# Nanobody substitutions against a PepSY domain-containing protein

The target was a PepSY domain-containing protein from Rhodospirillales.

Target sequence: MTGRILRCATLALCGALMALPAAGPARADDDDCRGGGISRAQAIQIARSLGMVRVQEVECDDDEWEVEGRDPAGREMEVEIDRRTGRVIEVERD

Starting nanobody, numbered sequentially along the chain: QVQLVESGGGLVQPGGSLRLSCAASGFTGTPNAMGWYRQAPGKQRELVARFYPGGYKLYADSVKGRFTISGDNAKNTVYLQMNSLKPEDTAVYYCNAELGLSSGSYRAEEYWGQGTQVTVSS

In silico complex, binder last:
């Protein structure tokens, strides 16, 4: 009477096992865009050095980091950074 | 007209030190970034160090702990202190600066110096 029923209860938690795919941190994939070069964290530091106080979105587009956020005045700003060289290609502010 | 002039290159033994200087003229305001790049014969130009106005300094992994970038606003000059030099550091070293427009959106204009030779040899 004992031990067999607990096996069924253990199997009933199959739904909990399906939750683990959602732990997939897309962040690691973003850090690996095109290999080598400056990292996502370095791109964020560059954007902060140019006056971005709130980072909202970071994308890797081919050879560029695109960092979106807001300046101290709350205006939207975007910084484009050459991933290989760290060159600041463009800064937009609205 | 923006001009960047490098100096301080030369021949040095392994383990030695050099200080490169880049004097900038002909611009108003502060560059978006300034930095040092190098190119050895037959290789692509590569990042050495870059300085951003907010105080962030970016270094290539191969030079971390050996090279230091710094600036002197009173002289419109950036420096690269190179310590513990290795034969692999042999290259032409170029200063780079990026300037932008002052209005809402802008694309950086890139300027290069003519380069200074650094040779590390026994």
């Amino acid at each position: 009477m004992t031990g067999r029923i607990l096996r069924c209860a253990t199997l009933a938690l199959c739904g909990a096992l399906m939750a683990l795919p959602a732990a997939g941190p897309a962040r690691a994939d973003d850090d690996d865009c095109r290999g080598g070069g400056i990292s996502r964290a370095q791109a964020i530091q560059i954007a902060r050095s140019l006056g971005m106080v709130r980072v909202q979105e970071v994308e890797c587009d081919d050879d560029e980091w695109e960092v979106e956020g807001r300046d101290p005045a709350g205006r939207e700003m975007e910084v484009e950074i050459d991933r290989r060289t760290g060159r600041v290609i463009e800064v937009e502010r609205d | 007209q923006v001009q960047l002039v490098e100096s301080g290159g030369g021949l040095v033994q392994p383990g030695g030190s050099l200080r490169l200087s880049c004097a900038a003229s002909g611009f108003t305001g502060t560059p978006n970034a300034m930095g040092w790049y190098r190119q050895a014969p037959g290789k692509q130009r590569e990042l050495v160090a870059r300085f951003y106005p907010g105080g962030y300094k970016l270094y290539a992994d191969s030079v971390k702990g050996r090279f230091t970038i710094s600036g002197d606003n009173a002289k419109n000059t950036v420096y690269l202190q190179m310590n513990s030099l290795k034969p692999e550091d042999t290259a032409v070293y170029y200063c780079n600066a990026e300037l932008g427009l002052s209005s809402g959106s802008y694309r950086a204009e890139e300027y290069w110096g003519q380069g200074t030779q650094v040779t590390v040899s026994s």

All structures and binding effects described here were computed, and none was measured.

## CDR3 and CDR2 on the strand and helix

One would expect the Y106F mutant to bind about as tightly as its parent, the best design so far. In CDR3, Y106 had packed against the target's strand residue V91 and hydrogen-bonded to it, backbone to backbone. Phenylalanine kept the bond but not the packing, suggesting that the main chain mattered more here than the hydroxyl. The substitution was not kept.

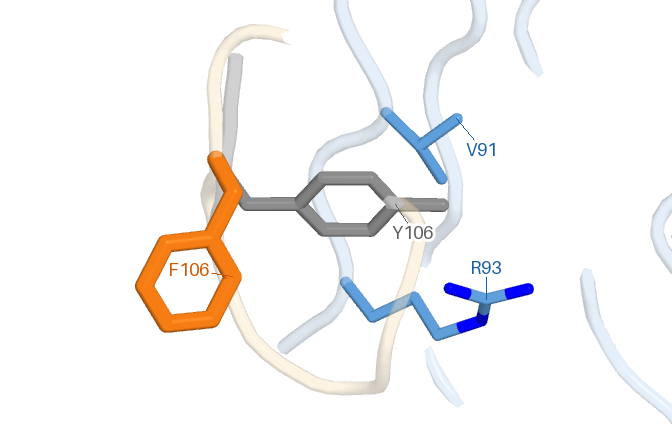
Y106F near V91 and R93, with the old side chain in gray, the new one in orange and target residues in blue. Dashes in these pictures mark polar contacts in a single prediction; the text counts only contacts that most of the models share.

As a result of Y56M, S105T and Y106L, predicted affinity decreased, and the parent stayed. In CDR2, methionine still lay against the target's helix at Q45 and I46, as tyrosine had. In CDR3, however, T105 and L106 only grazed the strand, giving up the packing on E92 and the backbone bond to V91. The binder's E98 also lost its salt bridge to target R87, and Y52 its contact with V88. A loosened CDR3 was a plausible cause, though no single substitution could be blamed.

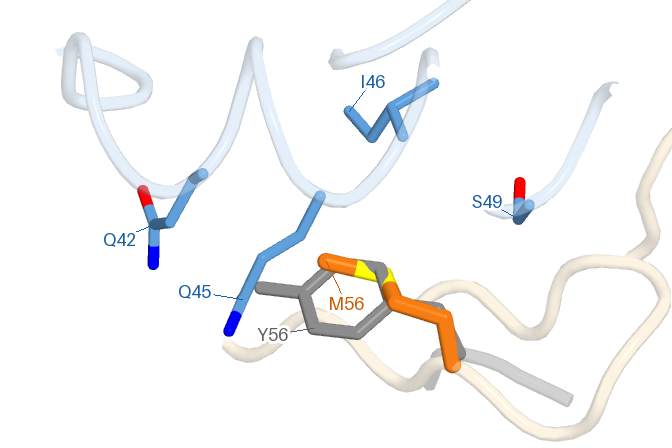
Y56M with target residues Q42, Q45, I46 and S49.

G54E was likely neutral for predicted binding and was not carried forward. The glycine in CDR2 had made a backbone hydrogen bond with S49 of the target's helix, which glutamate scarcely reached. The binder's Y52 came off target V88, while G104 and S105 added hydrogen bonding to R93, so gains and losses may have cancelled.

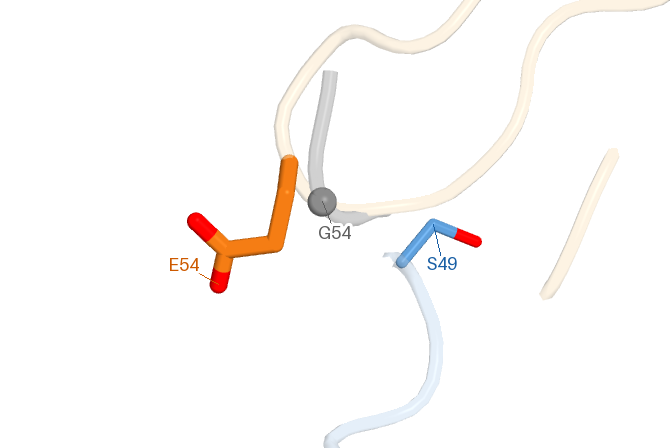
G54E beside target residue S49.

The mutant combining L58S, E98A and Y106F was predicted to bind far more weakly than the parent, and it was dropped. It could not be placed reliably on the target. L58 had covered the target's I38 and Q42, while E98 had paired with R87 and hydrogen-bonded to the backbone of V88. Since Y106F alone had been tolerated, suspicion fell on the loss of that nonpolar cover, that charge pair or both.

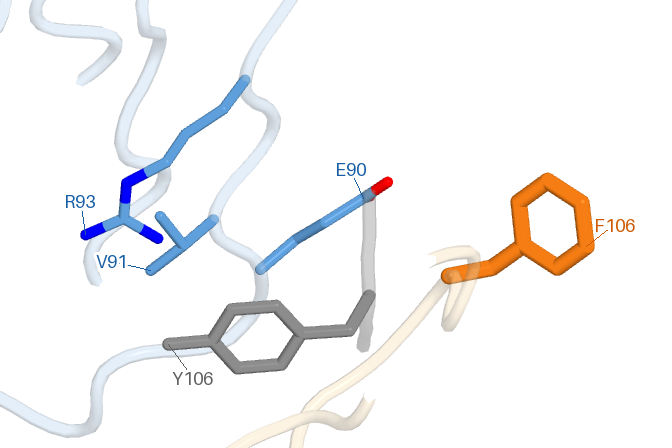
Y106F with target residues E90, V91 and R93, the mutant laid onto the parent's pose.

## CDR2 along the helix face

With Y56N, binding was expected to fall far below that of the parent, which was retained. The tyrosine had rested on Q45 and I46 of the target, and with asparagine no dependable binding mode emerged. This single substitution showed how much the position mattered. A short polar amide probably could not replace a broad ring over the helix.

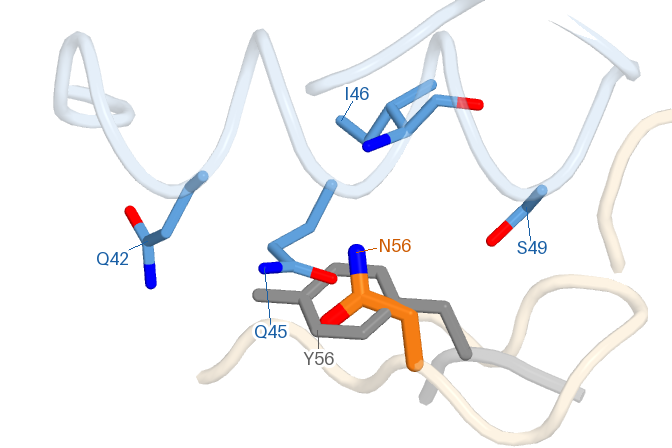
Y56N with target residues Q42, Q45, I46 and S49.

The mutant carrying Y56S, L58M and Y106F was expected to bind much more weakly than the parent, and it too was set aside. Its position on the target was uncertain. Both binder residues covering the target's I38, Q42, Q45 and I46 had changed. The result agreed with a small polar residue being unsuitable at 56, but left the effect of methionine at 58 unresolved.

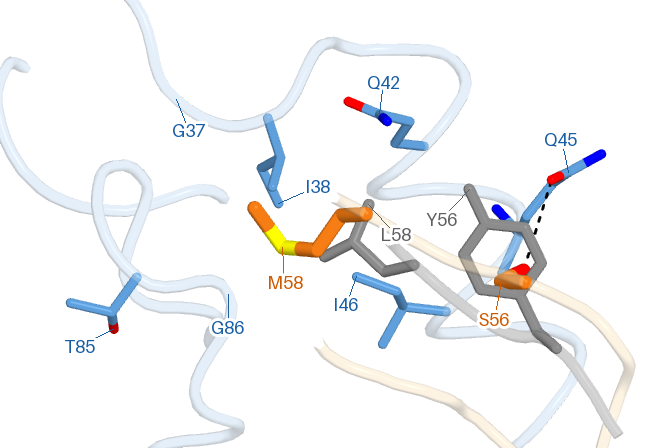
L58M and Y56S with target residues I38, Q42, Q45, I46, T85 and G86.

## The surface around target R87 and V88

As a result of N32V, E98W and E110Y, computed affinity increased, and this mutant became the parent. Both glutamates had formed salt bridges with the target's R87. In their place, W98 packed against L50 and V88, while Y110 lay against R87 and V88 and hydrogen-bonded to the V88 backbone. In CDR1, N32 had only brushed target L50, and valine made no consistent contact.

Elsewhere, the binder's Y37 gained contact with R87, P53 with S49 and S102 with R93, although Y52 left V88. Aromatic cover of a nonpolar patch apparently could make up for the lost charge pairs, but the three substitutions were not tested separately.

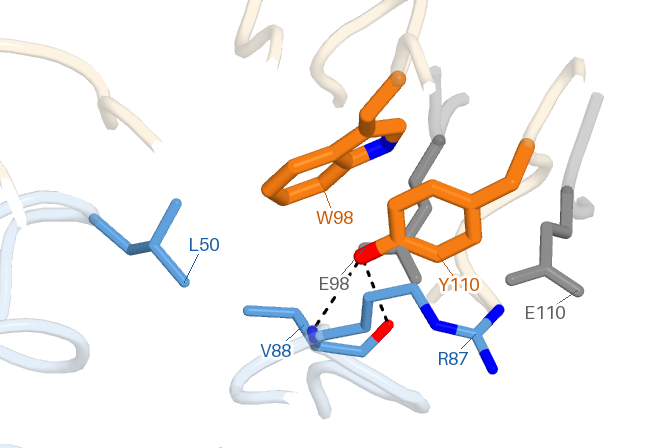
E98W and E110Y with target residues L50, R87 and V88.

W98L, S102R and G104T together were predicted to be very detrimental to binding and were not adopted. No convincing complex was obtained. W98 had spanned the target's L50 and V88, and the backbones of S102 and G104 had hydrogen-bonded to R93. Leucine may have been too small for the patch, or the larger residues at 102 and 104 may have distorted the loop.

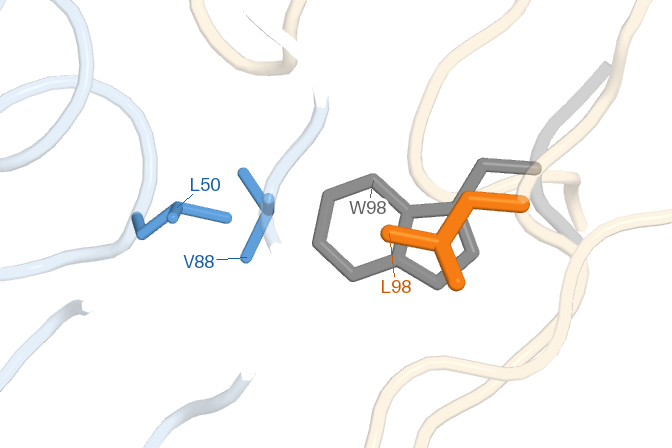
W98L with target residues L50 and V88.

The Y52P mutant showed far weaker modelled binding than the parent, which stayed in place. Y52 in CDR2 had packed on the target's I46 and hydrogen-bonded to the backbone of G86, linking the helix to a neighboring loop. With proline, the binder had no well-defined placement. Proline removes both ring and hydroxyl and constrains the main chain, and any of these could have contributed.

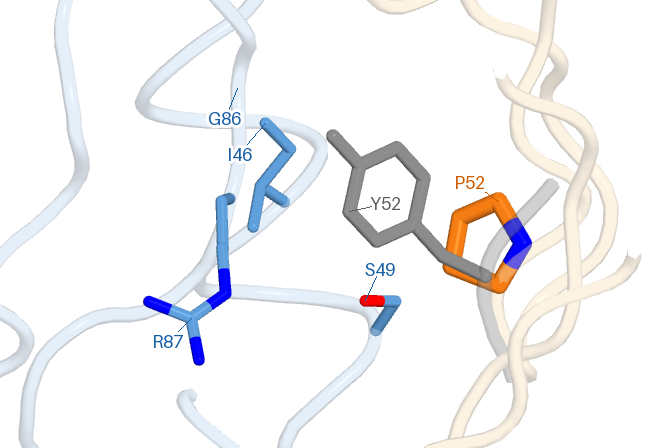
Y52P with target residues I46, S49, G86 and R87.

Once G104T, Y106F and Y110E were introduced, binding was expected to drop steeply, and the parent was kept. T104 still had a backbone bond with the target's R93, but F106 packed on V91 without the backbone bond Y106 had made. E110 restored a salt bridge to R87 at the expense of tyrosine's contacts with V88, and the binder's W98 lost target L50. Tryptophan may have depended on its aromatic neighbor, although threonine at 104 could also have strained the loop.

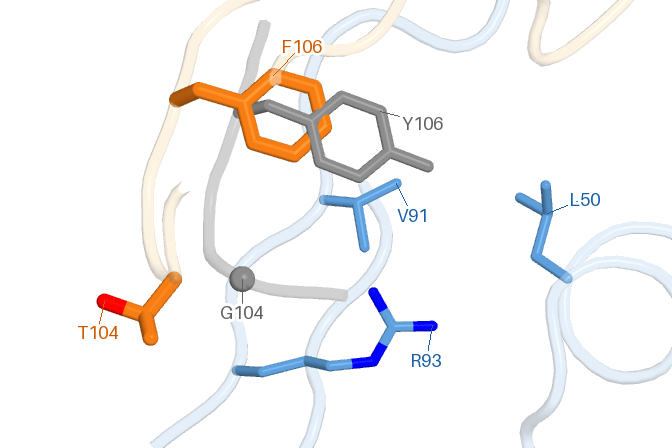
Y106F and G104T with target residues L50, V91 and R93.

The mutant with W98D, L99I and Y110E was predicted to bind more tightly than the parent, which it replaced. D98 gave up tryptophan's contact with target L50, but formed a salt bridge with R87 and a hydrogen bond to the V88 backbone. E110 traded tyrosine's contacts with V88 for its own salt bridge to R87. Neither leucine nor isoleucine at 99 touched the target steadily.

The binder's V32 now reached V88 and its R50 bonded to the G86 backbone, while Y37, L47 and P53 lost some packing. Y110E had appeared in the preceding mutant too, so its value seemed to depend on context, perhaps on having an acidic partner at 98.

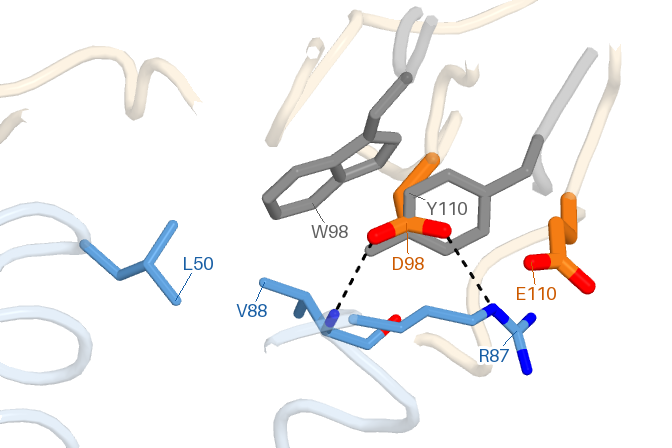
W98D and Y110E with target residues L50, R87 and V88.

As a result of Y52F, G54R and D98M, predicted affinity decreased sharply, and the mutant was discarded. F52 kept the target's I46 but lost V88 and, lacking a hydroxyl, the bond to G86. M98 still packed on R87 and V88 but made neither aspartate's salt bridge nor its hydrogen bond. R54 packed on and bonded to S49, which glycine had hardly touched in this parent. That gain apparently could not offset the polar contacts lost around the target's loop, including the one from binder Y37 to T85.

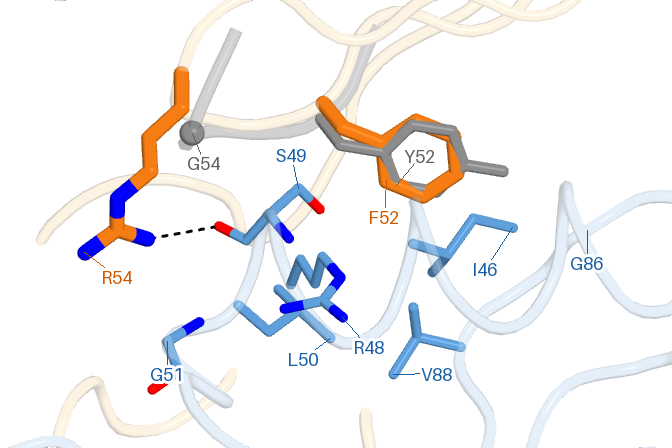
Y52F and G54R with target residues I46, S49, L50, G86 and V88.

## CDR2 from target S49 to I38

P53I was predicted to be beneficial for binding, and the mutant became the new parent. The proline had made no steady contact in the parent, and isoleucine only skimmed the target's S49 and L50. The clearer change was next door, where the backbones of binder G55 and Y56 gained hydrogen bonds to S49. Removing proline's constraint may have let CDR2 settle against the helix.

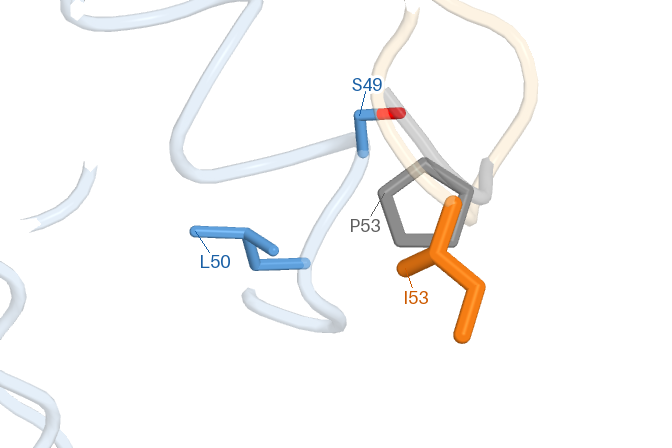
P53I beside target residues S49 and L50.

The mutant combining G54N, Y56L and E110D showed weaker predicted binding than the parent, and it was not kept. N54 packed on the target's S49 and bonded to its backbone, L56 still covered Q45 and I46, and D110 preserved the salt bridge to R87. However, the bonds to S49 from the binder's backbone at 54 through 56 disappeared, and L58 moved from target I38 to I46. The new side chains may have been a poor exchange for the earlier loop geometry.

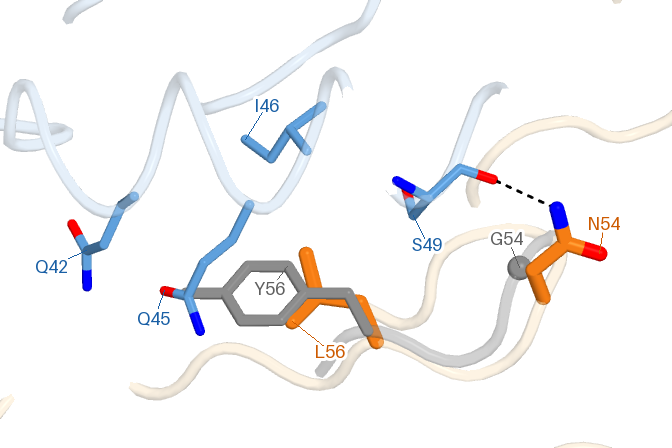
Y56L and G54N with target residues Q42, Q45, I46 and S49.

With Y52H, G55L and Y56F, binding was expected to decrease greatly, so the parent stood. The binder shifted on the target. H52 bonded to the T85 backbone and packed on G86, abandoning tyrosine's contacts with I46 and V88. L55 and F56 packed along the helix but lost their backbone bonds to S49, and the binder's Y37 came off T85. The added nonpolar contact seemingly did not compensate for the displaced anchors.

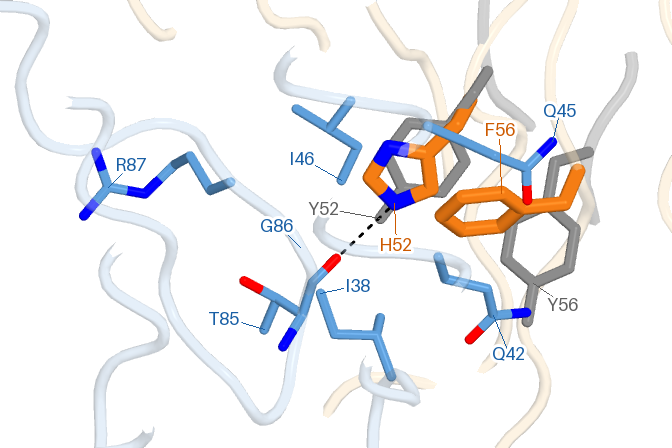
Y56F and Y52H with target residues I38, Q42, Q45, I46, T85, G86 and R87, the parent laid onto the new pose.

One would expect the I53T, L58I and Y106R mutant to bind less tightly than the parent, and it was not pursued. R106 kept the backbone bond with the target's V91 and swapped packing there for salt bridges to E90 and E92. T53 gained a backbone bond to S49. On the other hand, I58 made only glancing contact with I38 and Q42, and binder G104 and S105 lost their bonds to R93. Exposed salt bridges often contribute little, which may explain why these did not outweigh the losses.

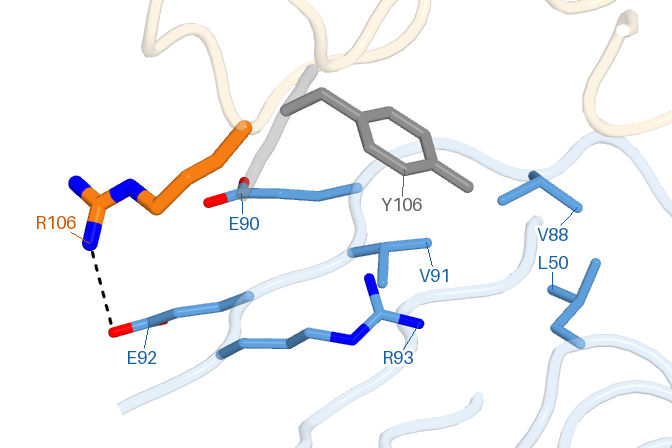
Y106R with target residues L50, V88, E90, V91, E92 and R93.

As a result of L58V, predicted affinity held roughly steady, and leucine was retained. The shorter valine still packed on the target's I38 but no longer on Q42, suggesting that the Q42 contact was dispensable.

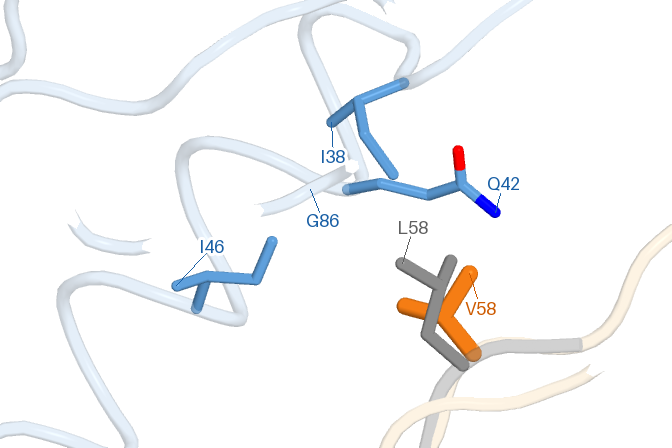
L58V with target residues I38, Q42, I46 and G86.

## The interface as a whole

The best design was the parent established by P53I. It differed from the start by N32V, P53I, E98D and L99I, with position 110 back at glutamate. Its interface was modelled with confidence, and it was predicted to bind far better than the starting nanobody.

Best design: QVQLVESGGGLVQPGGSLRLSCAASGFTGTPVAMGWYRQAPGKQRELVARFYIGGYKLYADSVKGRFTISGDNAKNTVYLQMNSLKPEDTAVYYCNADIGLSSGSYRAEEYWGQGTQVTVSS

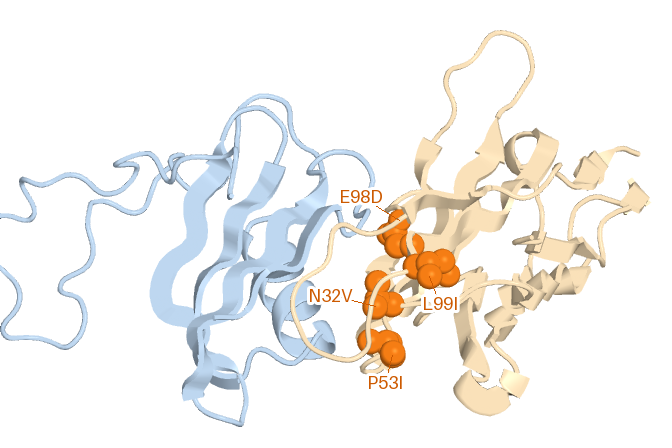
The whole complex, with the target in pale blue, the binder in pale orange and side chains that differ from the start as orange spheres.

Along the target's helix, the predictions favored tyrosine at binder position 56 over Q45 and I46, and tyrosine at 52 linking I46 and V88 to the G86 backbone. Leucine or valine at 58 served to cover I38. Isoleucine was preferred to proline at 53, and the best design kept glycines at 54 and 55, with the CDR2 backbone bonding to S49.

Around the target's R87, the favored arrangement was an acidic pair, D98 and E110, supported by binder V32 on V88, Y37 on T85 and R50 on G86. An aromatic pair at 98 and 110 offered an alternative. Along the strand from I89 to R93, the predictions favored preserving the hydrogen bonds made by binder residues 104 to 106 and 108, with R107 pairing with E90. Position 106 tolerated phenylalanine in the starting design.

The clearest things to avoid were a small polar residue at 56 and proline at 52. Alanine, leucine or methionine at 98 and threonine at 104 also called for caution, though each was seen only alongside other substitutions. New side-chain contacts generally did not improve predicted binding when they came with the loss of backbone hydrogen bonds to S49 or the strand.